Designing a minibinder for shikimate kinase

The starting design is a 78-residue minibinder that rests two helices against shikimate kinase from an unclassified Lachnospiraceae bacterium. All structures and binding effects here come from computation, not measurement.

Target: MKNIYLIGFMGCGKTSSGKKLSKLLNLPFLDTDQMIVEAAGKKIPDIFREDGEAAFRAMETEVFRGLATESSQAAVISCGGGAALREENVTYMKQGGIVVMLAATPATIYQRVKDHTNRPLLENRMSEEGIRELMEERLPFYDRAADFKIRTDGLKCSQVAKNIAKAIEKEEL

Starting binder: SELSDAEAQAEIERLQKQTMEYHLMLIDMMLGKVEDDDVGEEERAAAKADLEEQLAAFEEMLRIEIDEVRRRQRAYNQ

Backbone model:
Amino acid sequence: MKNIYLIGFMGCGKTSSGKKLSKLLNLPFLDTDQMIVEAAGKKIPDIFREDGEAAFRAMETEVFRGLATESSQAAVISCGGGAALREENVTYMKQGGIVVMLAATPATIYQRVKDHTNRPLLENRMSEEGIRELMEERLPFYDRAADFKIRTDGLKCSQVAKNIAKAIEKEEL
Amino acid sequence: SELSDAEAQAEIERLQKQTMEYHLMLIDMMLGKVEDDDVGEEERAAAKADLEEQLAAFEEMLRIEIDEVRRRQRAYNQ
Repeated sequence: MKNIYLIGFMGCGKTSSGKKLSKLLNLPFLDTDQMIVEAAGKKIPDIFREDGEAAFRAMETEVFRGLATESSQAAVISCGGGAALREENVTYMKQGGIVVMLAATPATIYQRVKDHTNRPLLENRMSEEGIRELMEERLPFYDRAADFKIRTDGLKCSQVAKNIAKAIEKEEL
Repeated sequence: SELSDAEAQAEIERLQKQTMEYHLMLIDMMLGKVEDDDVGEEERAAAKADLEEQLAAFEEMLRIEIDEVRRRQRAYNQ
């Protein structure tokens, strides 16, 4: 079994659906942003403040390189929301396995974000329209990266996981 | 070092967009933890508190960077 990389805009359910999928397939679950935090030994704002955004992105690419070339066990991998924007990362994802995009509408993403945080300094940019703009900018990169696209709107994460598993099983047959 | 009014406005908009992207990255990490059925209420609350602390750190970085842009703008206008 090759790695299964879950990509998509933030709030699309990569981690929740990914954990259900990892249990369904009996594979480990990994989160690339958390792997960066663990490798750096510090939180993301500290990485940016002390080392810069370029250092964060270099660490991100190194995570994908290691998963593609050094790992002996397949895993379900939740990819950080910006990871698929960098071609180098996508190259390692495709080398390491199957790339699955979890798709949701801007309205669904906005509601998930609103339910879990309130950031007044960014309210205008964290609006549904602001989210739509960012999603539109990222869509061509996700489309280029993905082997499969799985819709998540209105579905429980267990059903999303089953749909991913079906898509992967069909391709292998 | 010095920034015209137009340059200052463009840089502030760039910084705000960059900060939004950082916030979205952190929120994505938090949503993964909060939506995990195997995580207890105490761990979920801790993850949300940690997210809020990290978001506040990026907001402070934004404030500091905007203040510097404004200083360079004032220097240009003198």

The binder's first helix lies against target Met10, Ile44 and Phe48, and its second against target Pro45 and Arg119. The acidic loop between them pairs with target lysines. Each new design mutates the parent, meaning the best binder so far.

The first design changes methionine 30 to tyrosine and lysine 48 to serine. Met30 rests on target His116, which Lys48 only grazes. Is the predicted binding stronger or weaker?

Result: Stronger, and this becomes the parent. Tyr30 brushes target Pro45, Ser48 makes no lasting contact, and the binder repositions. Neither mutation can be credited alone.

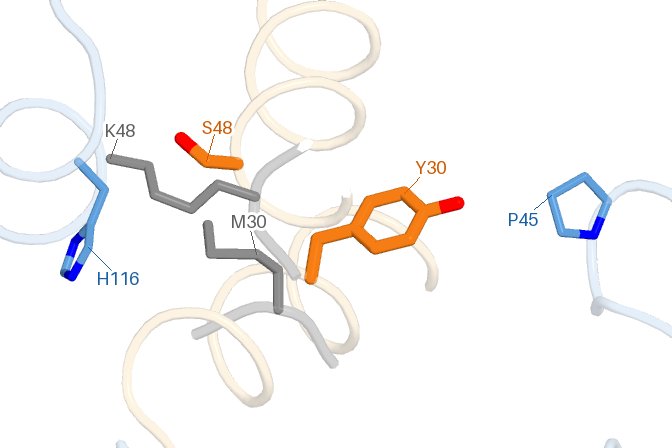
Methionine 30 to tyrosine and lysine 48 to serine near target Pro45 and His116, with old side chains gray, new ones orange and target residues blue. Here and below, any dashes link polar atoms that lie close in one sampled model; some don't hold up in repeat predictions, and the text doesn't count them.

Binder Met20 leans on target Leu134. What is the net effect of methionine 20 to phenylalanine?

Result: A predicted loss in binding. Phe20 touches target Leu134 and Arg125, but binder Met29 leaves target Ile44. The rigid ring may fit this spot poorly.

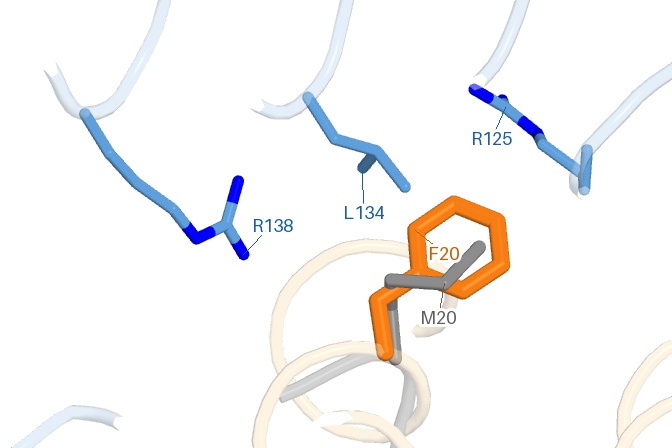
Methionine 20 to phenylalanine, with target Arg125, Leu134 and Arg138.

Binder Tyr22 lies against target Phe48. What is the binding outcome of tyrosine 22 to arginine?

Result: No meaningful shift is predicted, so the parent stays. Arg22 also meets Phe48, its long hydrocarbon stem probably standing in for the ring.

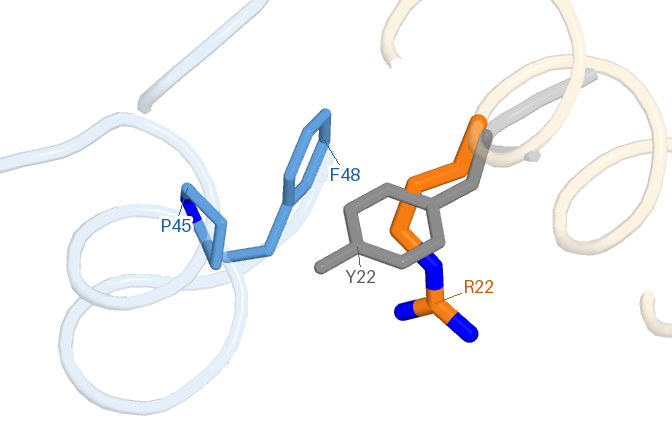
Tyrosine 22 to arginine, with target Pro45 and Phe48.

Does combining methionine 20 to phenylalanine with tyrosine 22 to arginine, at the contacts with target Leu134 and Phe48, improve affinity?

Result: No, predicted affinity drops. Both contacts persist, but binder Leu24 loses target Phe9. The single mutations point to Phe20 as the likelier cause.

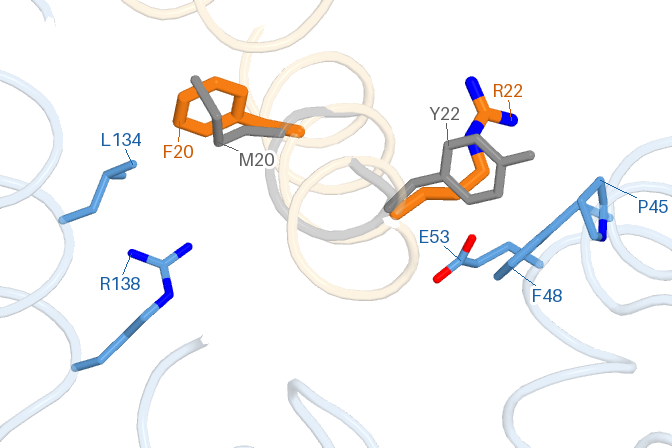
Methionine 20 to phenylalanine and tyrosine 22 to arginine, with target Phe48, Glu53 and Leu134.

Binder Gln18 hydrogen-bonds to target Glu53, while Met20 touches target Leu134. Would glutamine 18 to glutamate, with methionine 20 to phenylalanine, beat the parent?

Result: Probably not; it is predicted to fall short. Phe20 keeps Leu134, while Glu18 trades the hydrogen bond for a negative charge beside another. Repulsion is plausible, though Phe20 is unfavorable even alone.

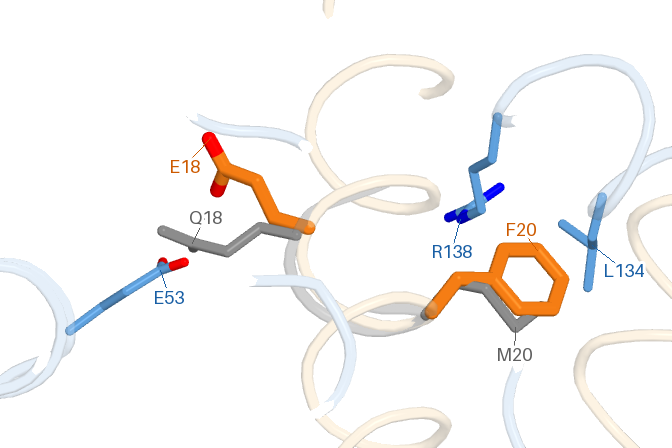
Glutamine 18 to glutamate and methionine 20 to phenylalanine, with target Glu53, Leu134 and Arg138.

Binder Val34 sits against target His116, and Met20 against target Leu134. Is valine 34 to threonine, with methionine 20 to phenylalanine, a gain, a loss or neutral?

Result: A large predicted loss. Phe20 meets target Arg125 and Leu134, Thr34 has no stable partner, and the binder moves, parting its Leu55 and Phe58 from target Val113 and Met10. Threonine seems to compound the cost of Phe20.

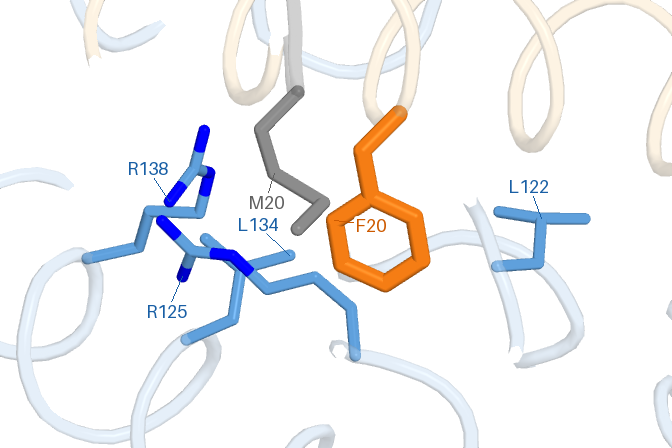
Methionine 20 to phenylalanine, with target Leu122, Arg125, Leu134 and Arg138.

Binder Glu35 touches and hydrogen-bonds to target His116. Does glutamate 35 to aspartate make a stronger or weaker binder?

Result: Neither; it is predicted to be on par, and the parent stays. The shorter acid keeps the hydrogen bond, which may be enough here.

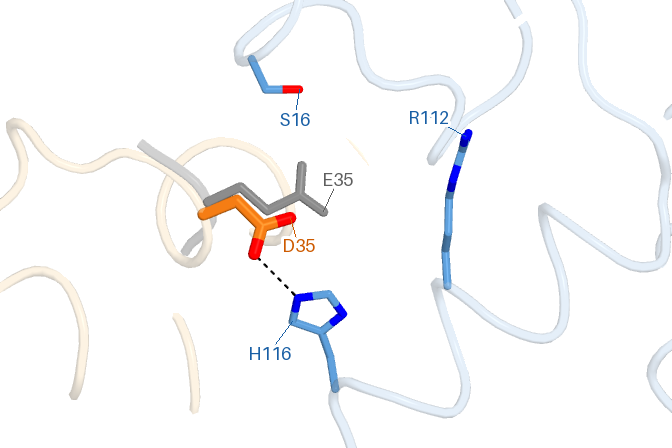
Glutamate 35 to aspartate, with target Ser16, Arg112 and His116.

What is the net effect of methionine 20 to aspartate with valine 34 to glutamine, replacing the side chains against target Leu134 and His116?

Result: A predicted gain, giving a new parent. Asp20 forms a salt bridge, a pairing of opposite charges, with target Arg125, while Gln34 holds no steady contact. The binder resettles, its Glu21 reaching target Leu134 and its Tyr22 reaching target Glu53. The bridge plausibly helps, but neither mutation is tested alone.

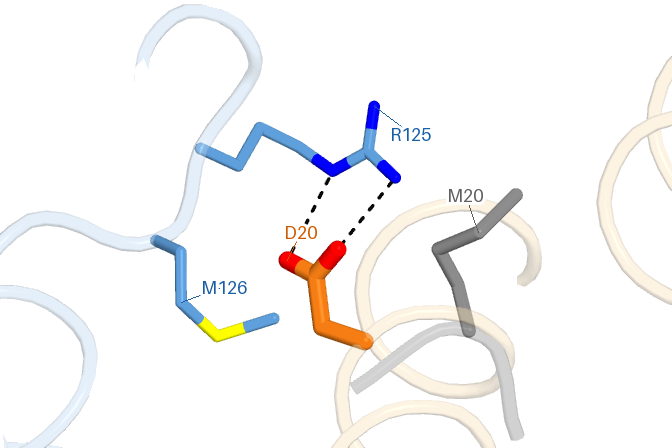
Methionine 20 to aspartate, with target Arg125 and Met126 and the old binder overlaid on the new pose.

Binder Tyr22 now touches target Phe48 and hydrogen-bonds to target Glu53. What is the outcome of tyrosine 22 to arginine in this parent?

Result: A predicted improvement, which is carried forward. Arg22 keeps Phe48 and forms a salt bridge with Glu53. The same mutation made no such bridge earlier, so its value probably depends on how the binder sits.

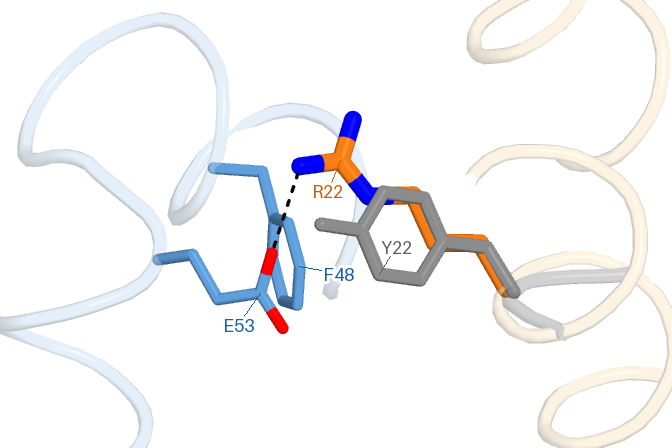
Tyrosine 22 to arginine, with target Phe48 and Glu53.

Binder Met61 nestles against target Phe48 and Arg49. Does methionine 61 to tyrosine improve affinity?

Result: No, computed affinity falls. Tyr61 hydrogen-bonds to Arg49 and touches target Pro45 but gives up Phe48, apparently the more valuable contact.

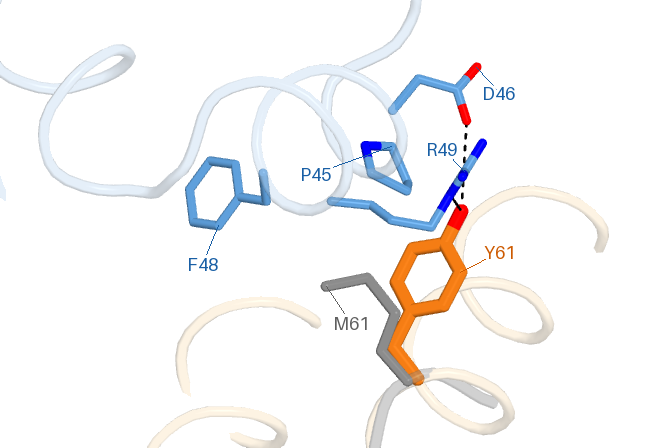
Methionine 61 to tyrosine, with target Pro45, Asp46, Phe48 and Arg49.

Binder Gln54 rests on target Lys43 and Pro45. Would glutamine 54 to glutamate beat the parent?

Result: Probably not; predicted binding is weaker. Glu54 keeps both contacts without forming a salt bridge. With binder Asp50 and Glu53 already paired to Lys43, another acid may only crowd like charges.

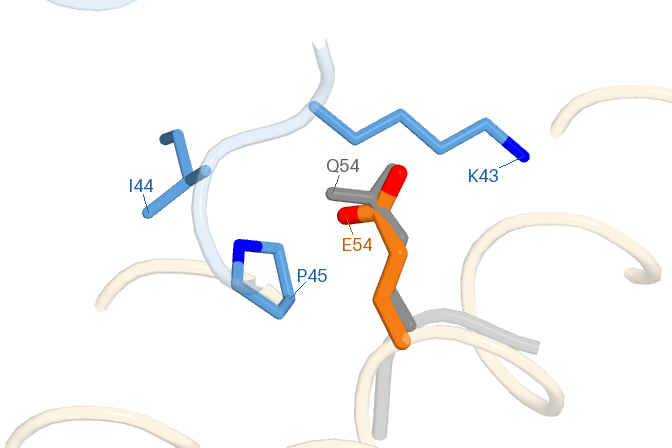
Glutamine 54 to glutamate, with target Lys43, Ile44 and Pro45.

Binder Arg22 spans target Phe48 and Glu53. Is arginine 22 to tryptophan a gain, a loss or neutral?

Result: A predicted loss. Trp22 touches both and hydrogen-bonds to Glu53, much as tyrosine did, but lacks the positive charge that this pose seems to reward.

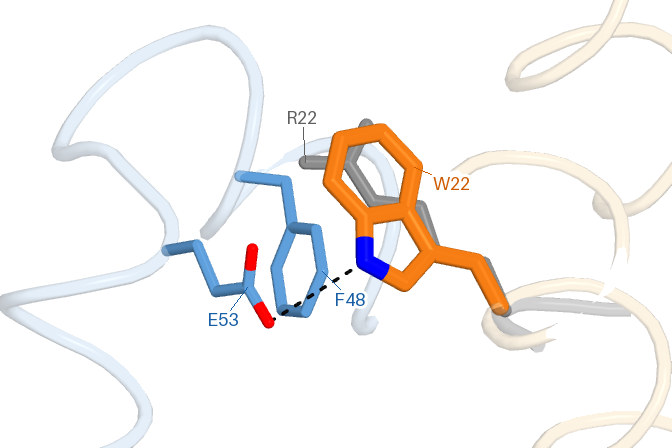
Arginine 22 to tryptophan, with target Phe48 and Glu53.

Binder Gln16 hydrogen-bonds to the backbone of target Leu121 and touches target Arg125. Binder Glu35 hydrogen-bonds to target Ser16 and pairs with target Arg112. Is binding stronger or weaker after glutamine 16 to lysine and glutamate 35 to aspartate?

Result: Weaker, by prediction. Lys16 stays by Arg125, and Asp35 still meets Ser16 and Arg112, but both hydrogen bonds disappear. Either mutation could be responsible.

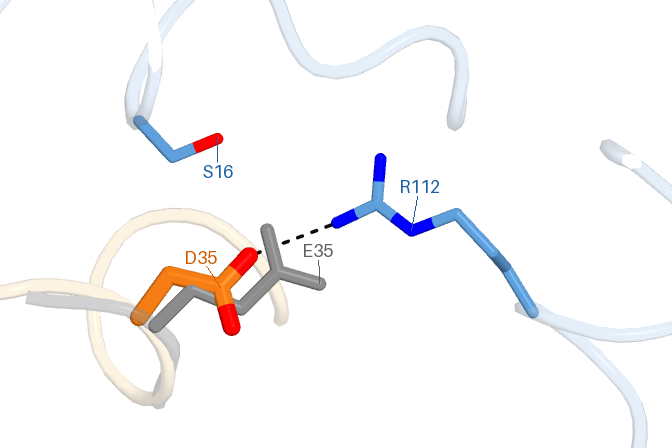
Glutamate 35 to aspartate, with target Ser16 and Arg112.

Binder Phe58 fits against target Ile44, Pro45 and Phe48, while Glu35 engages target Ser16 and Arg112. What is the net effect of glutamate 35 to histidine with phenylalanine 58 to tyrosine?

Result: A large loss in modelled binding. His35 hydrogen-bonds to target His116, but the Arg112 salt bridge is gone. Tyr58 loses Ile44, as do binder Leu26 and Met29. The missing charge and the disturbed hydrophobic patch may both contribute.

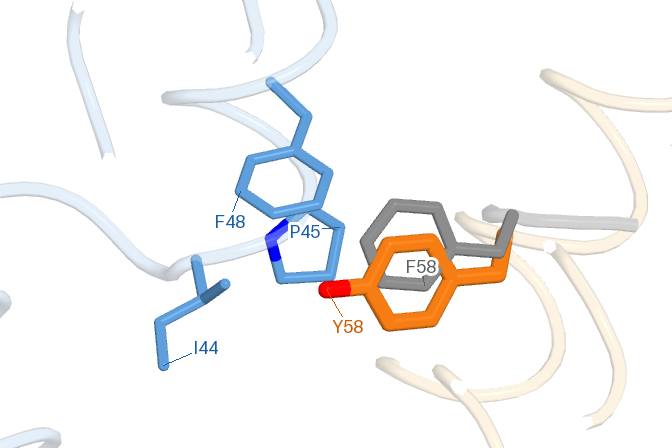
Phenylalanine 58 to tyrosine, with target Ile44, Pro45 and Phe48.

Binder His23 only skims target Arg119 and Leu122. What is the binding outcome of histidine 23 to tyrosine?

Result: A predicted reduction. Tyr23 gains contact with target Leu121 and Arg125, so the contacts do not explain the drop.

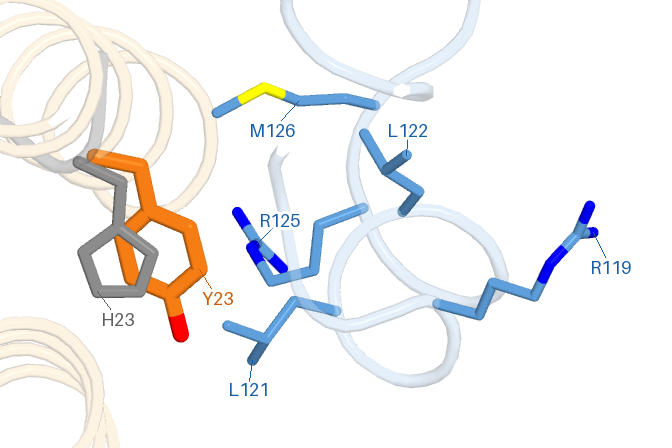
Histidine 23 to tyrosine, with target Arg119, Leu121, Leu122 and Arg125.

The best design overall carries Asp20, Arg22, Tyr30, Gln34 and Ser48. It is predicted to bind far better than the start, with a confidently modelled interface.

Final binder: SELSDAEAQAEIERLQKQTDERHLMLIDMYLGKQEDDDVGEEERAAASADLEEQLAAFEEMLRIEIDEVRRRQRAYNQ

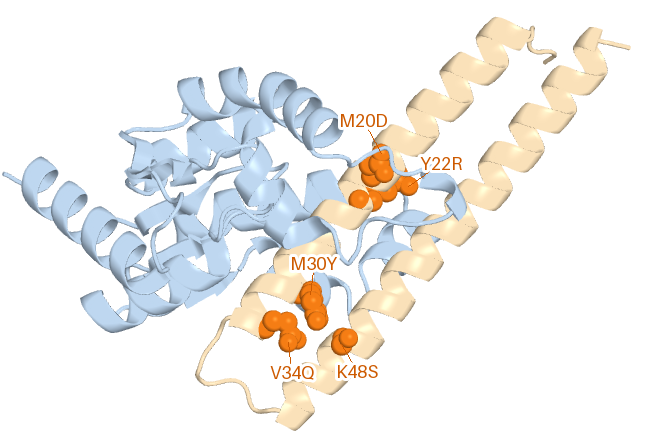
The final complex, with the target pale blue, the binder pale orange and the changed side chains as orange spheres.

The predictions favor a hydrophobic center ringed by matched charges. Binder Leu24 covers target Phe9 and Met10, while binder Met25, Leu26, Met29, Phe58 and Met61 cover the patch around target Ile44 and Phe48. Around them, the best design places arginine at 22 for target Glu53, aspartate at 20 for target Arg125 and glutamate at 35 for target Arg112. Its unchanged acids at 28, 36 to 38, 50 and 53 meet target lysines.

The predictions discourage phenylalanine at binder position 20, tryptophan at 22, tyrosine at 23 or 61, and glutamate at 54. Glu18, Lys16, Thr34, His35 and Tyr58 in the binder are also suspect, though each appears only alongside another mutation. On this target, the models favor well-placed charge and intact hydrophobic contacts over added aromatic bulk.